User: A tyrosine on one helix of the Bacillales response regulator YesN sits at the center of this nanobody's site. What surrounds it?

Target: MIKLLIVDDEQIERDAMKAILQRSFPQLIIELAKNGKIAIEKSQVFKPDVMLMDIKMPGMSGLEAIERISEDSSNIKFIMVTAYDSYDYARSAIKLGVRDYLLKPSKLSEIKEIVGKVLNEIEIERSKMNQFTN

Starting nanobody: QVQLVEYGGGSVQAGGYLRLSCVASGSTFGIILMGWYRQAPGKERELVASIFSSRKTYYADSVKGRFTISRDNAKNTVYLQMNSLKPEDTAVYYCAALRFGYRPGEYWGQGTQVTVSS

Here is the predicted structure of the unmutated complex.
Amino acid sequence: MIKLLIVDDEQIERDAMKAILQRSFPQLIIELAKNGKIAIEKSQVFKPDVMLMDIKMPGMSGLEAIERISEDSSNIKFIMVTAYDSYDYARSAIKLGVRDYLLKPSKLSEIKEIVGKVLNEIEIERSKMNQFTN
Amino acid sequence: QVQLVEYGGGSVQAGGYLRLSCVASGSTFGIILMGWYRQAPGKERELVASIFSSRKTYYADSVKGRFTISRDNAKNTVYLQMNSLKPEDTAVYYCAALRFGYRPGEYWGQGTQVTVSS
Repeated sequence: MIKLLIVDDEQIERDAMKAILQRSFPQLIIELAKNGKIAIEKSQVFKPDVMLMDIKMPGMSGLEAIERISEDSSNIKFIMVTAYDSYDYARSAIKLGVRDYLLKPSKLSEIKEIVGKVLNEIEIERSKMNQFTN
Repeated sequence: QVQLVEYGGGSVQAGGYLRLSCVASGSTFGIILMGWYRQAPGKERELVASIFSSRKTYYADSVKGRFTISRDNAKNTVYLQMNSLKPEDTAVYYCAALRFGYRPGEYWGQGTQVTVSS
């Protein structure tokens, strides 16, 4: 089972995204975080495989959170999902190794395609790891 | 490696139009975001318009309604249709691309001059 964390400071956005992803990928275990501090905590406890991260949040930005989390966890795949449509933020996300960058509002088909691609990468990586250990 | 080459710059009178194109070649798989920047003499480079592979677009307020960005994924080409040109649009226009996924990177073209005379 793949674990996914949704990080967004707006409850409506978090709940809407959770509903979309649960319906599209029923095999996901999904948790929510309302800010960057909670996202860092859950990266250690919940240990998600994938994080959907908003850039602009009160206190700690999504890019700052990713930087902090990446120092301690090298296997987490990040997808930025944000209303903030700056090329400069997308450039910063690339430097941090973010897998994709989505602008809100995103179509259901765009969300499914990008998240599905990342989930497939994880499945392939796990399949190769099982071959070596088994 | 990604190479970007801009085409379509030139001189035009105010109120005129130009169409820029930027052709990407090389390792183009994973180019998710392409865009146009411009830099006027003595000014900082600024984002004009950008387009995701999904075709979602962004425009700077100063060009919204006048410029249209579009993308042909089969040809790895992005276009900027510039209508109702003003002298303040005079700048060197640069194509840029962001590649995500495996070996993420940023790539720039050499720029093409656009001059709008009053």

Expert: Numbering each chain sequentially, the binder's Leu33, Tyr37, Leu47, Ser50 and Leu98 enclose that residue, the target's Tyr87. All structures and binding effects here are computed, and none is measured.

User: Taking binder substitutions in turn, what about Phe52 to Gly with Pro104 to Trp?

Expert: Phe52 rests on the target's Tyr101 and Leu103, and Pro104 grazes its Ile94. Predicted binding is reduced. The mutant has no reliable placement, perhaps through lost aromatic packing or added bulk.

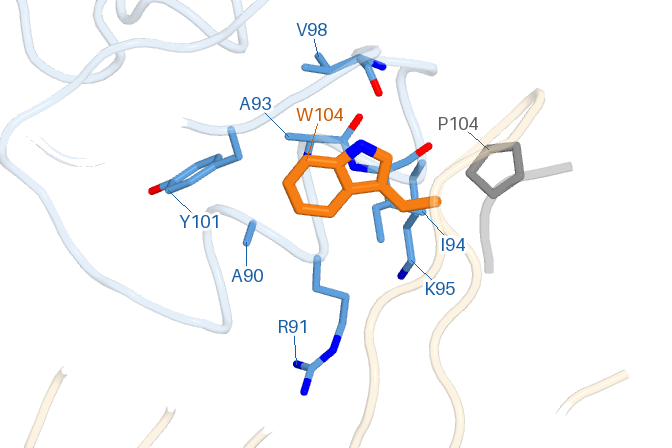
Pro104 to Trp near target Ile94, with the old side chain gray, the new orange and target residues blue. Only one of the repeated predictions is pictured each time, with dashes for its possible hydrogen bonds; the discussion ignores those that don't recur across predictions.

User: Tyr58 to Lys with Gly105 to Ser?

Expert: Tyr58 has no stable contact, while Gly105 brushes target Ile94. The pair gives a predicted gain and becomes the parent sequence. Ser105 still brushes Ile94, and Lys58 just reaches target Asp85 and Ser86. Charge attraction may help, though neither substitution is isolated.

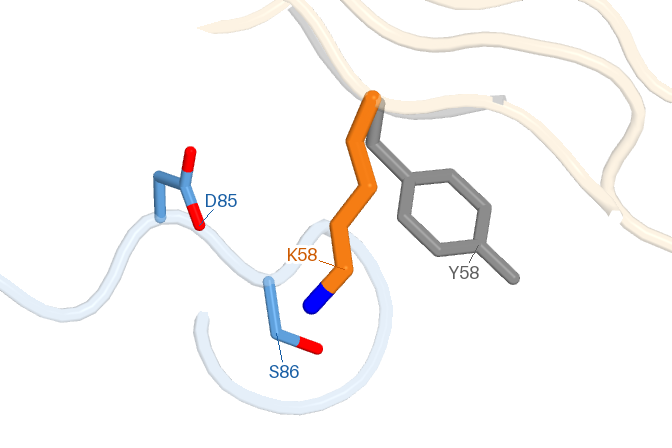
Tyr58 to Lys beside target Asp85 and Ser86.

User: Phe100 to Asp?

Expert: This CDR3 ring lies against target Ile94 and the stretch from Val98 to Tyr101. The predicted loss is large, with no dependable pose. A small carboxylate probably cannot replace the nonpolar packing, and may repel the target's Asp100.

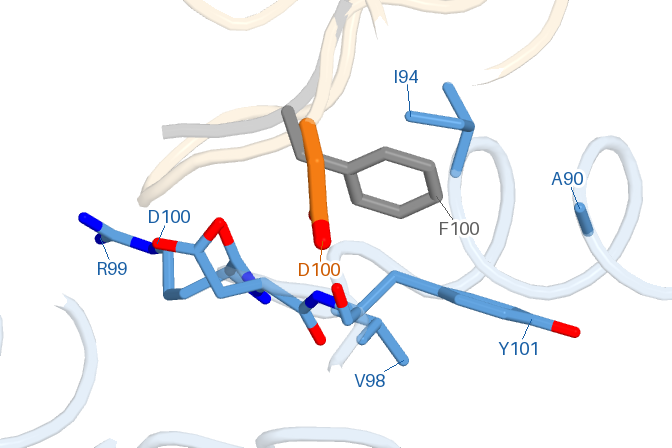
Phe100 to Asp among target Ile94, Asp100 and Tyr101.

User: Leu98 to Ile, Gly101 to Arg and Ser105 to Arg?

Expert: Leu98 contacts target Tyr87, Ala90, Arg91 and Ile94, Gly101 forms a backbone hydrogen bond with target Arg99, and Ser105 skims Ile94. Predicted binding is sharply reduced, and docking is uncertain. Altered branching or extra positive charge near the target's arginines could be responsible.

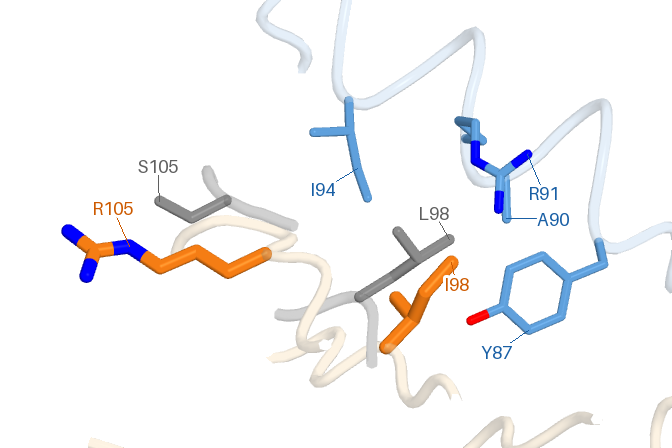
Leu98 to Ile and Ser105 to Arg near target Tyr87, Arg91 and Ile94.

User: Glu106 to Val?

Expert: Glu106 forms a salt bridge with target Arg91. Valine is predicted to weaken binding greatly. No clear pose emerges, plausibly because the arginine loses its charge partner.

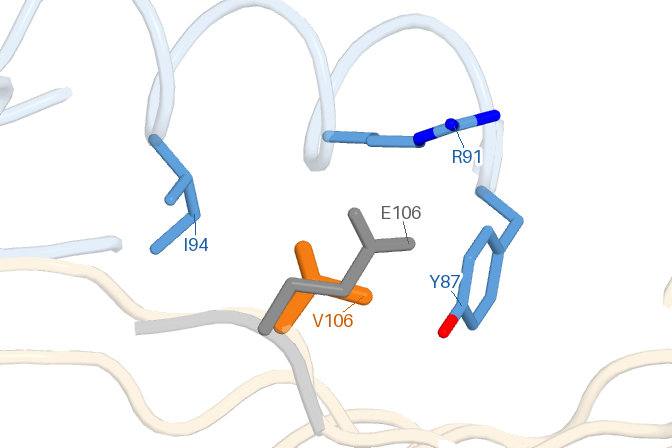
Glu106 to Val beside target Arg91.

User: Ile32 to Tyr, Met34 to Val and Pro104 to Leu?

Expert: Ile32 and Met34 lightly touch target Tyr101 and Tyr87 respectively, and Pro104 now packs against its Ile94. This mutant is far inferior by the score and lacks a settled position. Losing proline may loosen CDR3, but the CDR1 changes could also matter.

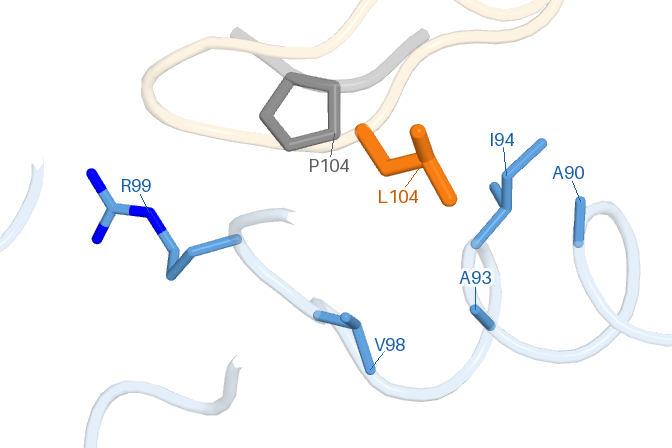
Pro104 to Leu near target Ile94 and Arg99.

User: Phe29 to Trp with Phe52 to Leu?

Expert: Phe29 has no lasting contact, whereas Phe52 covers target Asp85, Tyr101 and Leu103. A large predicted loss follows, leaving the placement unresolved. Leucine may cover that patch poorly, or tryptophan may disturb CDR1.

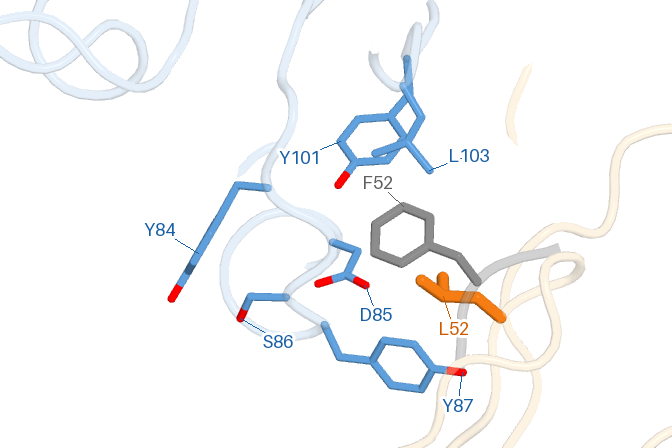
Phe52 to Leu facing target Asp85, Tyr101 and Leu103.

User: Ala97 to Phe with Tyr102 to Glu?

Expert: Ala97's backbone hydrogen-bonds to target Tyr87, and Tyr102 grazes target Arg99. The pair is predicted to impair binding. Without a trustworthy pose, the contacts cannot show why.

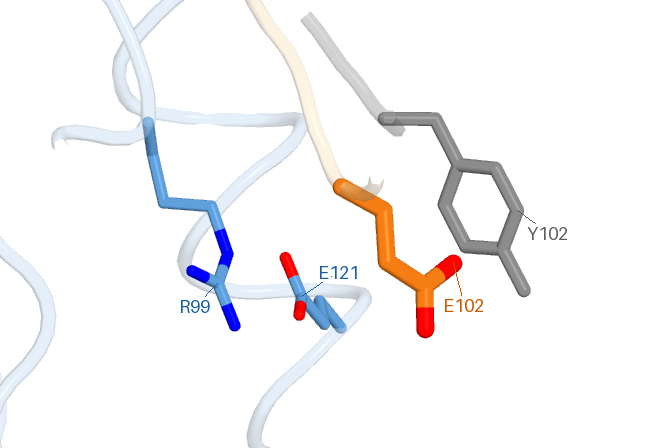
Tyr102 to Glu near target Arg99 and Glu121.

User: Leu33 to Trp, Ala96 to Ile and Ala97 to Asp?

Expert: All three meet target Tyr87: Leu33 by packing, Ala96 faintly, Ala97 through its backbone. Predicted binding is much reduced, with no convincing pose. Each side chain grows, so the tyrosine may be crowded out.

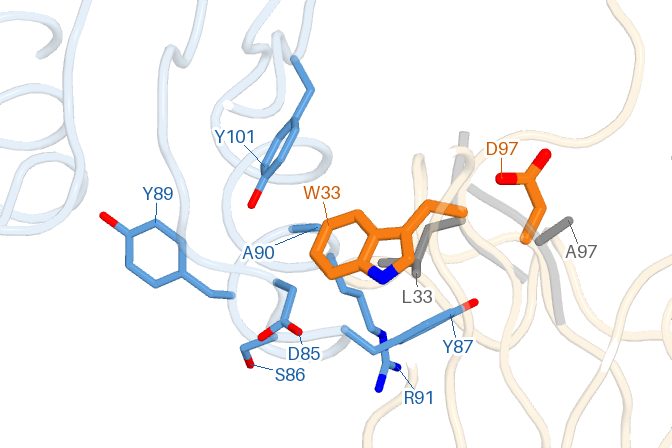
Leu33 to Trp and Ala97 to Asp around target Tyr87.

User: Pro104 to Phe alone?

Expert: The proline sits against target Ile94. Replacing it brings a large predicted loss and an uncertain placement. Together with the tryptophan and leucine mutants, this suggests that proline's compactness or rigidity matters more than added hydrophobic surface.

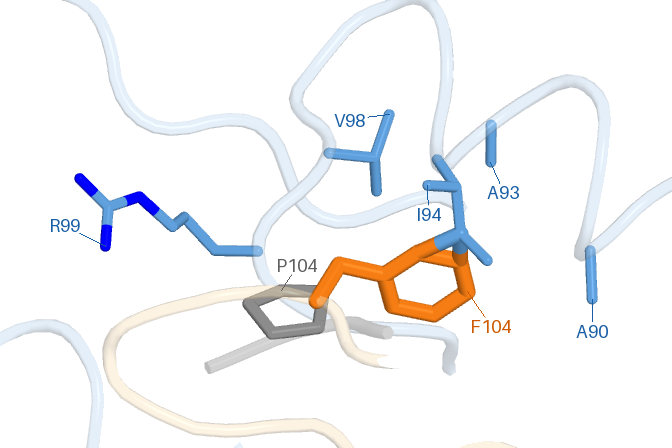
Pro104 to Phe near target Ala93 and Ile94.

User: Phe52 to Val with Leu98 to Asn?

Expert: Phe52 spans target Asp85, Tyr101 and Leu103, while Leu98 lines the helix from Tyr87 to Ile94. The mutant is far inferior by the score and docks unreliably. Both substitutions remove nonpolar surface, so either could contribute.

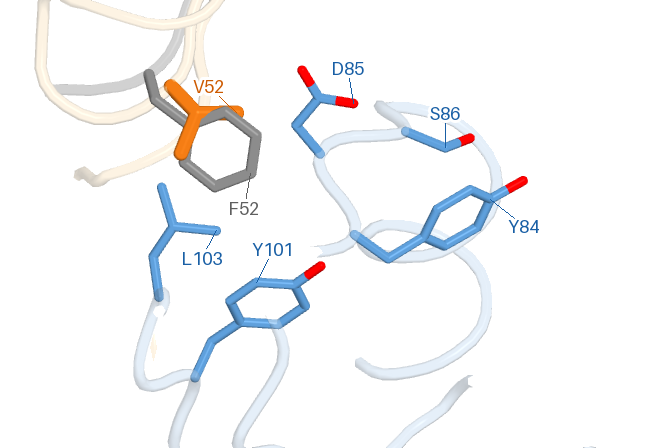
Phe52 to Val facing target Tyr101 and Leu103.

User: Ala97 to Phe alone?

Expert: Alanine's contact is its backbone bond to target Tyr87. Phenylalanine is predicted to impair binding severely, even without Glu102. No firm pose results, possibly because a larger side chain shifts that backbone.

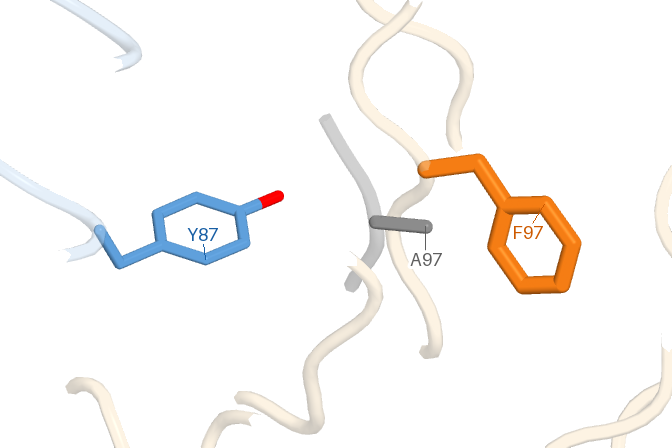
Ala97 to Phe near target Tyr87.

User: Leu33 to Val?

Expert: Leu33 presses against target Tyr87. Predicted binding is greatly improved, and this becomes the parent sequence. Val33 keeps the contact, Glu106 gains a hydrogen bond to Tyr87, and Phe52 and Phe100 reach target Ser86 and Ala93 respectively. The shorter side chain probably lets the binder settle closer.

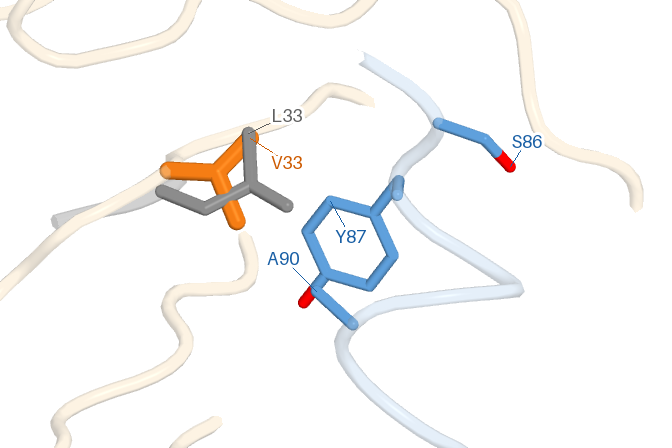
Leu33 to Val against target Tyr87.

User: Gly30 to Arg, Ile32 to Val and Lys56 to Arg?

Expert: Gly30 has no regular contact, Ile32 skims target Tyr101, and Lys56 leans on target Asp85. The trio is predicted to strengthen binding and is carried forward. Arg30 forms salt bridges with target Asp100 and Glu110, hydrogen-bonds to Tyr101's backbone and contacts Ile114. Val32 packs against Tyr101. Arg56 makes a salt bridge with Asp85 and a hydrogen bond to target Lys104's backbone. Charge pairing likely helps, though the credit cannot be divided.

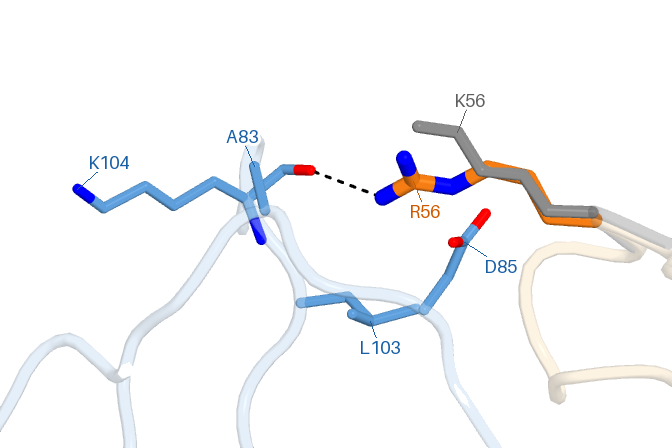
Lys56 to Arg beside target Asp85 and Lys104.

User: Arg30 to Lys, Arg56 to Leu and Ser105 to Met?

Expert: The arginines hold those salt bridges and hydrogen bonds, and Ser105 brushes target Ile94. The predicted loss is large. Lys30 keeps only the bridge to target Asp100, Leu56 merely grazes Asp85 and Leu103, and Met105 still brushes Ile94. The binder's Phe100 gains target Val98, while its Pro104 loses Arg99. Arginine's broad charged tip probably reaches partners that the replacements miss.

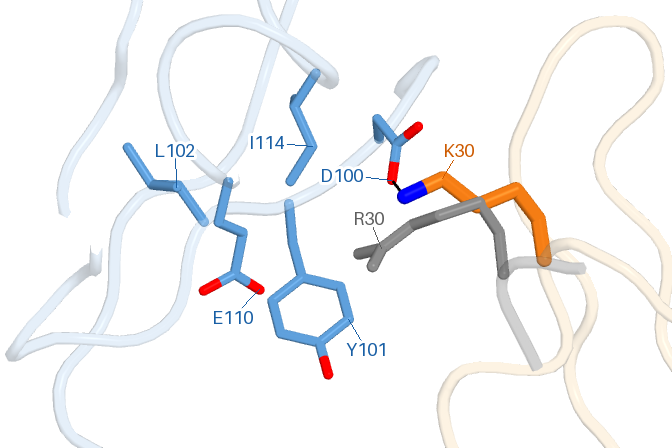
Arg30 to Lys near target Asp100 and Glu110.

User: Which design is best overall?

Expert: The parent sequence carrying Arg30, Val32, Val33, Arg56, Lys58 and Ser105 is far superior to the start by the score, with a confidently modelled interface.

Final nanobody: QVQLVEYGGGSVQAGGYLRLSCVASGSTFRIVVMGWYRQAPGKERELVASIFSSRRTKYADSVKGRFTISRDNAKNTVYLQMNSLKPEDTAVYYCAALRFGYRPSEYWGQGTQVTVSS

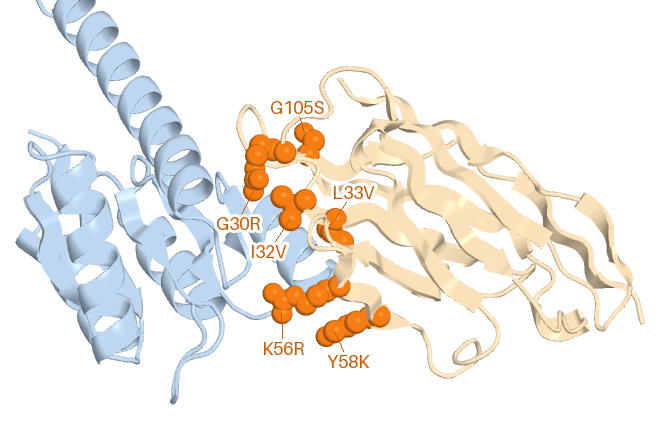
The final complex, with the target pale blue, the binder pale orange and substituted side chains as orange spheres.

User: What does this target want from a binder?

Expert: The predictions favor a snug pocket for target Tyr87, built from the binder's Val33, Tyr37, Leu47, Ser50 and Leu98, with Ala97 kept small. Phe100 and Pro104 suit the patch around target Ile94, and Glu106 pairs with target Arg91. Mainly on evidence from combined substitutions, they also favor Phe52 over target Tyr101 and Leu103, Arg30 toward target Asp100 and Glu110, and Arg56 and Lys58 for salt bridges to target Asp85. They disfavor bulk at binder positions 97 and 104, aspartate in place of Phe100, and removal of Glu106's charge.